Researcher: The target is TAPETUM DETERMINANT 1, a protein of flowering plants, and the binder is an antibody Fv.

Target sequence: MCLAGNGKMEPNRIWGEKCSKSDIVINQGPTAPLPSGIPTYTVEIMNMCVSGCDISGIHLRCGWFSSARLINPKVFKRLRYNDCLVNDGRPLINGATISFQYANTFLYPLSVSSVICV

Starting design: VH: QVQLQQSGPRLVRPSQTLSLTCAISGDSITNTSAIQSWIRQSPSRGLEWLGRTEYNTRWIDDYAVSVKSRITVNPDTSRNQFTLQLNSVTPEDTALYYCARFVFDPARGGGYKDYWGQGTLVTVSS VL: QSALTQPASVSGSPGQSITISCTGTSSYTIYDNDVSWYQQHPDKAPKVLLYELSRRPSGVSSRFSGSKSGNTASLTISGLQAEDQADYHCSSTDANNLEVFGGGTKLTVL

Structure prediction before any mutation:
């Protein structure tokens, strides 16, 4: 565990390790429904690597994710059951946020399953 | 209206290959909102997930670590079926084998559904 | 091979609420959207009760609910009925999207 400048411990950071899954933060919340009444949710995915690393190959656990609203597949797409790809696998630059909306009857829990440190 | 029908032998000799087939009626095996799985059950180990196959632009397979060196799950789109091949069986592979299919596409109005074959009790012995 | 631990048996009287636990080991983390629960009556195939932790397929009674606290998922059956007597299995997936089942729990309705 590495200490941040404010005394907060970074979990599971080993000396020499470039990044970890915890460097990717996911937030989502409800937004205005579609005219049909189907709920929508906005997802924000941010690279919060304190050492300044870029992070690629970001895969999420997404269950049976689907959306009645089209999502740009270069931003977010389901590859197979419980495996969704962020940013088409390209590096999310340190401090950058990628976002999208989806439409479904409920909020899908999303969590990071794997990353590739750049 | 979706149904899964299993077929295959009930007795297999040690060191041989166990081959089971699961035929799907009422939906296409290439439905991208679905997965096909093999699961077995024994008194000593309970339910054991063996593997799955699913279609998304290509066939994608995942296998349990415990059997991955011996297992293949093969889809057959022309016959709308999928098979389990388990090589080099031992008496420890004796179990009740199920095929299962899980389908979910709520964005297109489809609710979650699970479908199971009738089960095949396979005994591995000489 | 059970990375998920369930109690071997649970019992309750009609009308009571009971809870069945499913706990990952120290090396196996359970995530919300990975958890499923199955009901299995004698000589029948399993049937999904809950998927993605707490979601019910159409036709599953609202008496069945799912939750998670820390690394333990829980199936709660309220208003226990005789037909609830069955085996209950939890499942989850690992980081490689490979599934594992818990050892199963036999529910007896007294």

Where is the site?

Modeller: Every structure and binding outcome here is computed, not measured. The heavy chain (HC) and light chain (LC) meet a patch of target strands and loops that includes basic Arg61, Arg78 and Arg80, aromatic Trp64 and Tyr81, and polar Asn82. Numbering is sequential along each chain, rather than by an antibody scheme.

Researcher: What happens with HC D105T and P106N, in CDR-H3?

Modeller: The pair is predicted to be neutral, so the start remains the working design. Neither aspartate nor threonine at HC 105 touches the target consistently. HC Pro106 rests against target Asn104, whereas asparagine only grazes target Ser66. HC Ala107 picks up the Asn104 contact, which may compensate.

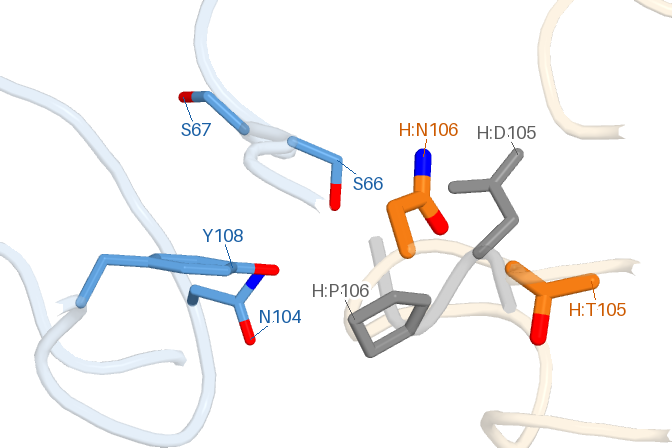
HC D105T and P106N, with old side chains gray, new ones orange, and target Ser66, Ser67, Asn104 and Tyr108 blue. Each close-up shows one of several predicted models, with close polar atoms joined by dashes; the text counts only contacts that most of the models share.

Researcher: And LC Y31F, in CDR-L1?

Modeller: It comes out behind in the prediction. LC Tyr31 lies against target Arg61. Phenylalanine lacks only the hydroxyl, suggesting that this group matters, but the variant cannot be placed reliably enough to show why.

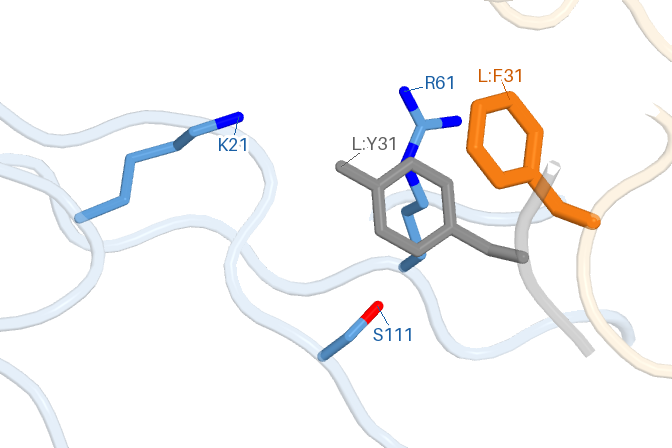
LC Y31F with target Lys21, Arg61 and Ser111.

Researcher: How about HC A107G in CDR-H3 with LC R55M in CDR-L2?

Modeller: That variant scores below the working design. HC Ala107 touches target Ser67 and Ala68, and LC Arg55 leans on target Phe106. Glycine adds flexibility and methionine removes a charge, but no dependable binding mode emerges, and neither can be blamed alone.

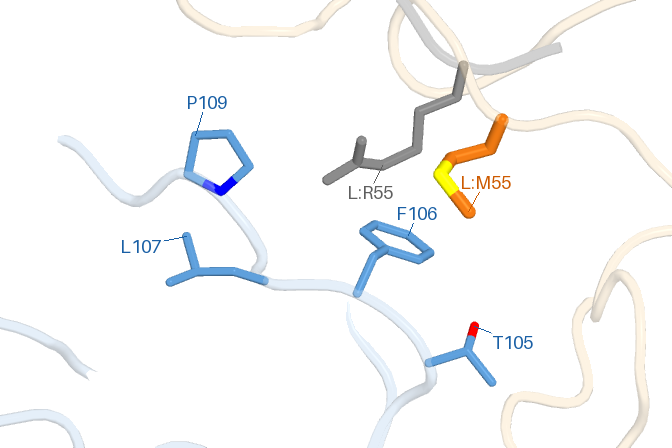
LC R55M with target Thr105, Phe106, Leu107 and Pro109.

Researcher: What does LC A95D do in CDR-L3?

Modeller: Predicted affinity increases greatly, and this becomes the working design. Alanine makes no lasting contact, whereas aspartate forms salt bridges with target Lys21 and Arg61 and touches Ser113. Nearby, LC Tyr31 gains contact with target Ser111, and LC Asn33 with target Cys62 and Gly63. Pairing an acid with this basic patch apparently outweighs losing the contact between HC Phe102 and target Trp64.

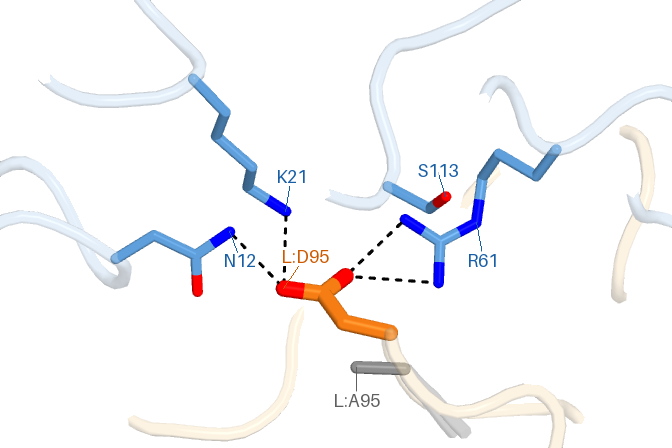
LC A95D with target Asn12, Lys21, Arg61 and Ser113.

Researcher: How does LC D32G, in CDR-L1, fare?

Modeller: It scores far below the working design. LC Asp32 sits against target Pro109, while glycine merely brushes target Asn6. The binder shifts, and LC Asn33 loses its hydrogen bond to the target's Arg61 backbone. New HC contacts with target Arg78 and Trp64 apparently cannot offset what may be a loosened loop.

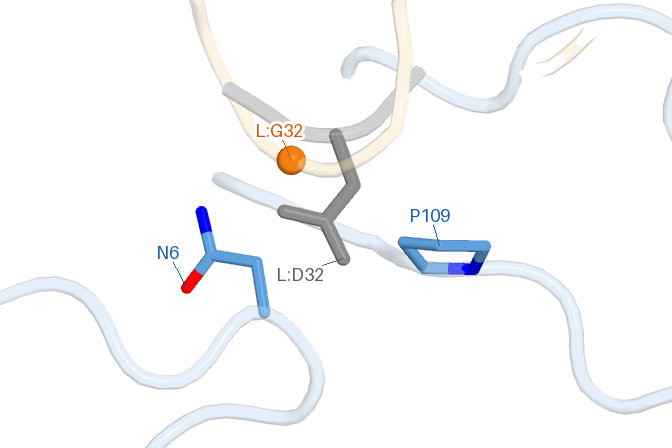
LC D32G with target Asn6 and Pro109.

Researcher: And next door, LC N33R?

Modeller: This is predicted to be strongly deleterious. LC Asn33 nestles against target Cys62, Gly63 and Pro109, hydrogen bonding to the backbones of Arg61 and Pro109. Arginine keeps only the Pro109 bond, and LC Tyr31, Asp32 and Asp94 lose contacts too. It is probably too long for a spot so near the target backbone.

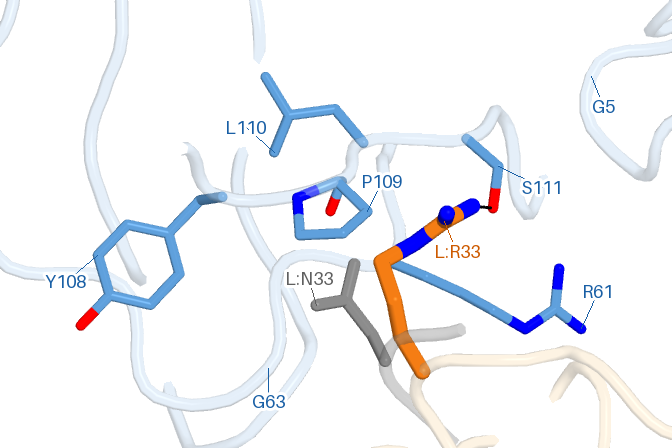
LC N33R with target Arg61, Gly63, Pro109 and Ser111.

Researcher: What about HC N56Y in CDR-H2 together with LC N97Y in CDR-L3?

Modeller: Predicted affinity decreases. HC 56 trades a hydrogen bond to the target's Leu79 backbone for packing along Arg78, Leu79 and Arg80. LC 97 gives up bonds to target Asn82 and the Tyr81 backbone and engages Asp83, while LC Thr93 also lets go of target Asn82. The original polar network seems worth more than the new contacts, though the two effects cannot be separated.

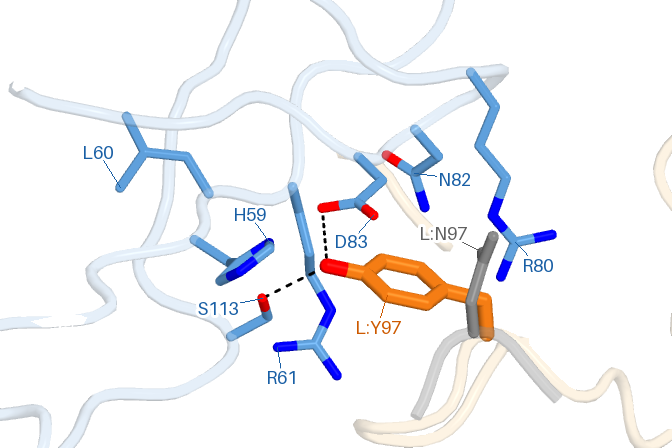
LC N97Y with target Arg61, Arg80, Asn82 and Asp83.

Researcher: What follows from LC D94Y, in CDR-L3?

Modeller: It comes out far behind in the prediction. LC Asp94 uses its backbone to hydrogen bond with target Arg61, whereas tyrosine finds no stable contact. LC Thr93 loses its bond to target Asn82, and LC Asp95 its salt bridge to target Lys21. The ring may distort the loop, and it removes negative charge near a basic patch.

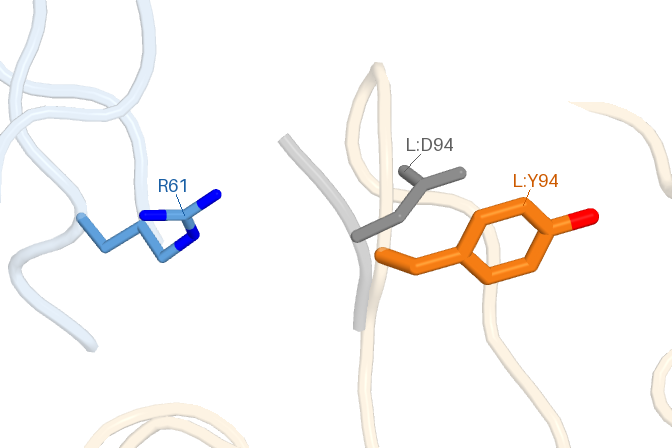
LC D94Y with target Arg61.

Researcher: Back in CDR-L1, what of LC Y31R?

Modeller: Predicted affinity decreases sharply. In the working design, LC Tyr31 hydrogen bonds to target Lys21 and lies against Arg61 and Ser111. Arginine retains only the Arg61 contact, and LC Asp32 and Asn33 lose contacts as well. Repulsion from target Lys21 and Arg61 is a plausible cause.

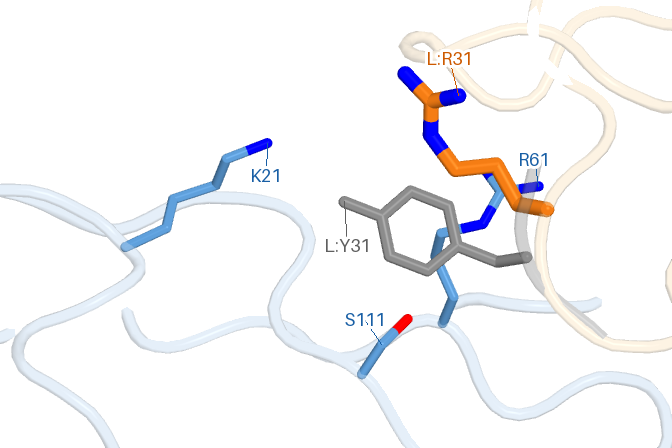
LC Y31R with target Lys21, Arg61 and Ser111.

Researcher: And HC I60W in CDR-H2 with HC Y112L in CDR-H3?

Modeller: The variant comes out ahead in the prediction, and both substitutions join the working design. Tryptophan keeps isoleucine's contact with target Arg80 and extends to Leu79, which HC Asn56 now also lies against. Leucine, like the tyrosine it replaces, meets target Trp64. LC Asp95 slips off target Ser113. Broader packing around Leu79 could explain the gain, but neither substitution appears alone.

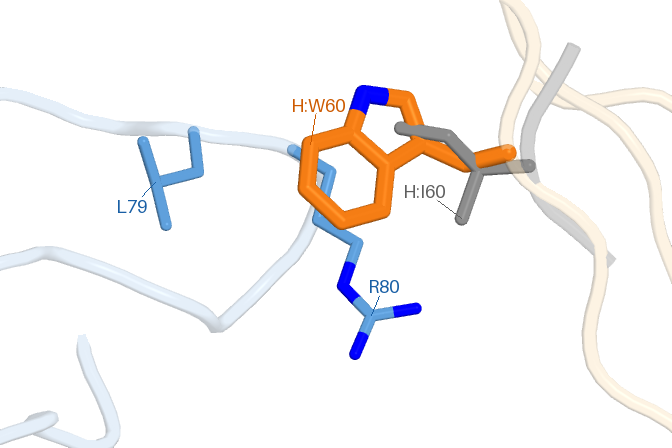
HC I60W with target Leu79 and Arg80.

Researcher: How do HC I35W in CDR-H1 and LC N33S do together?

Modeller: They score about level with the working design and are not kept. HC Trp35 touches target Trp64 and Tyr81, as isoleucine does. LC Ser33 exchanges asparagine's backbone bonds and packing for a hydrogen bond to target Asn82, while LC Thr93 loses its bonds to target Arg61 and Asn82. The substitutions may each be harmless, or may cancel.

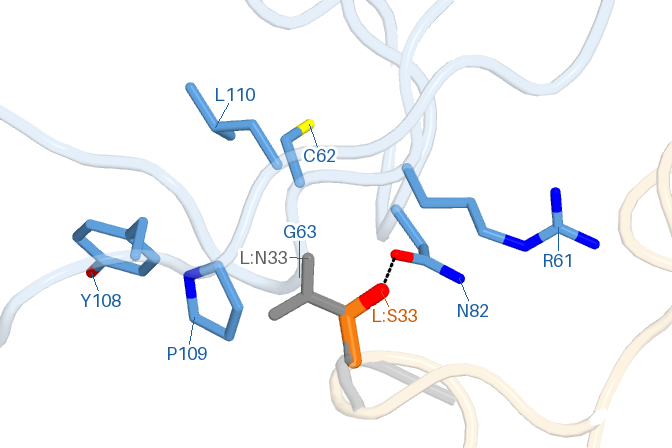
LC N33S with target Arg61, Cys62, Gly63, Asn82 and Pro109.

Researcher: What about HC S33E, in CDR-H1, with LC R55V?

Modeller: The combination is predicted to be deleterious. HC Ser33 only skims target Trp64 and Arg78, while glutamate forms a salt bridge with Arg78. LC Val55 still reaches target Phe106. However, the binder moves, separating LC Tyr31 from target Ser111 and LC Asn33 from target Arg61 and Cys62. That displacement may cost more than the salt bridge provides.

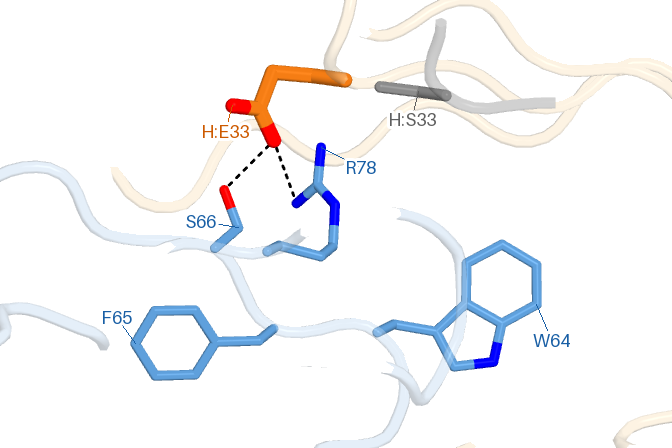
HC S33E with target Trp64, Phe65, Ser66 and Arg78.

Researcher: And HC E54R, in CDR-H2?

Modeller: It scores far below the working design. HC Glu54 lies along target Arg80 and Tyr81 and hydrogen bonds to the Tyr81 backbone. The variant has no trustworthy modelled placement, so repulsion between the new arginine and target Arg80 is only an inference.

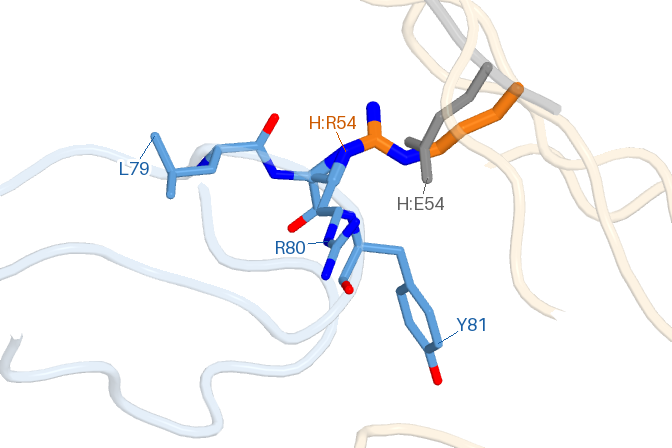
HC E54R with target Leu79, Arg80 and Tyr81.

Researcher: What happens with HC S33F plus LC N33T?

Modeller: Predicted affinity increases, and the working design takes on both. HC Phe33 settles against target Ser66 and Arg78, where serine hardly reaches the surface. LC Thr33 keeps the packing with target Cys62, Gly63 and Pro109 without asparagine's hydrogen bonds, and LC Thr93 loses its backbone bond to target Arg61. Added aromatic surface and a compact fit may both help, but their shares are unknown.

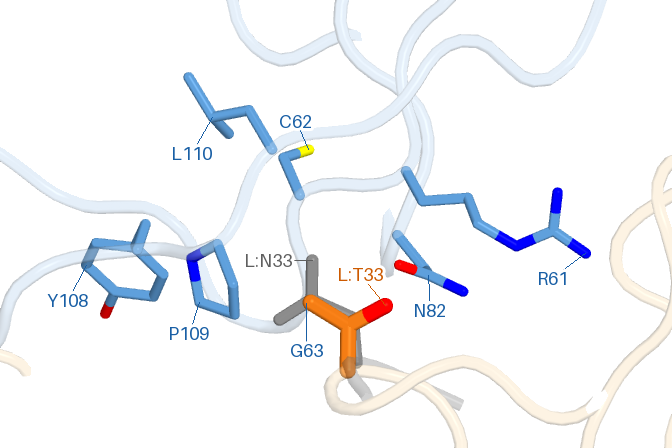
LC N33T with target Arg61, Cys62, Gly63 and Pro109.

Researcher: How does LC Y31D compare?

Modeller: It comes out behind in the prediction. Tyrosine rests against target Arg61 and Ser111, and aspartate makes a salt bridge with the former and a hydrogen bond with the latter. Yet LC Asp32, Thr33 and Asp34 lose contacts with target Pro109, Gly63 and Asn82, respectively. Since phenylalanine and arginine also fall short, tyrosine's ring and hydroxyl together may help seat the loop.

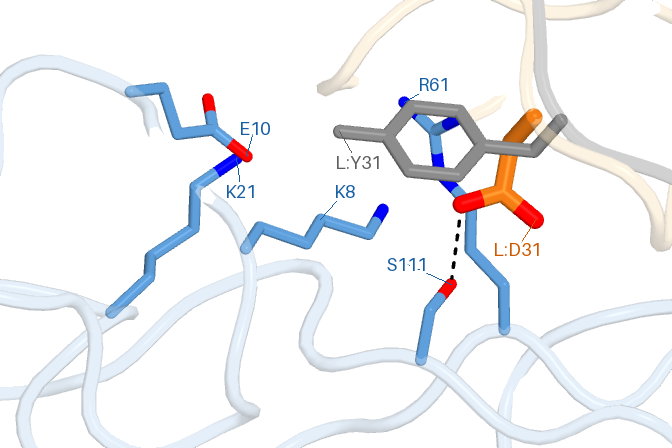
LC Y31D with target Lys21, Arg61 and Ser111.

Researcher: Which design ranks highest overall?

Modeller: The one carrying HC S33F, I60W and Y112L with LC N33T and A95D. It scores far above the start, and its interface is predicted with confidence.

Its sequence: VH: QVQLQQSGPRLVRPSQTLSLTCAISGDSITNTFAIQSWIRQSPSRGLEWLGRTEYNTRWWDDYAVSVKSRITVNPDTSRNQFTLQLNSVTPEDTALYYCARFVFDPARGGGLKDYWGQGTLVTVSS VL: QSALTQPASVSGSPGQSITISCTGTSSYTIYDTDVSWYQQHPDKAPKVLLYELSRRPSGVSSRFSGSKSGNTASLTISGLQAEDQADYHCSSTDDNNLEVFGGGTKLTVL

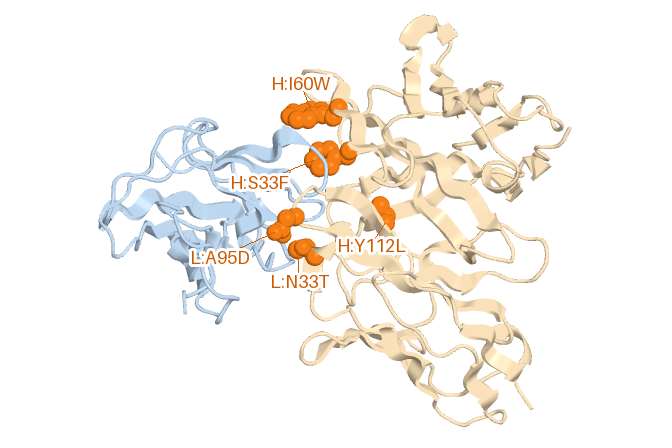
The whole final complex, with the target pale blue, the binder pale orange and side chains that differ from the start as orange spheres.

Researcher: What does this target want from a binder?

Modeller: The predictions favor acids facing its basic residues: LC Asp95 at target Lys21 and Arg61, the clearest single gain, and HC Glu54 beside target Arg80. LC Asp34 and HC Asp62 add salt bridges to target Arg61 and Arg80, though no variant probes them. They also favor LC Tyr31, Asp32 and Asp94 around target Arg61 and Pro109, a compact residue such as threonine at LC 33, and hydrogen bonds from LC Thr93 and Asn97 to target Asn82.

For packing, the favored design sets aromatics at HC 33 and 60 against target Arg78 through Arg80, and hydrophobic side chains at HC 35, 104 and 112 around target Trp64, although the substitutions among these all come in pairs.

The predictions argue against arginine at LC 31, LC 33 or HC 54, glycine at LC 32, and tyrosine at LC 94. Even a new salt bridge is disfavored when it comes with unseating CDR-L1.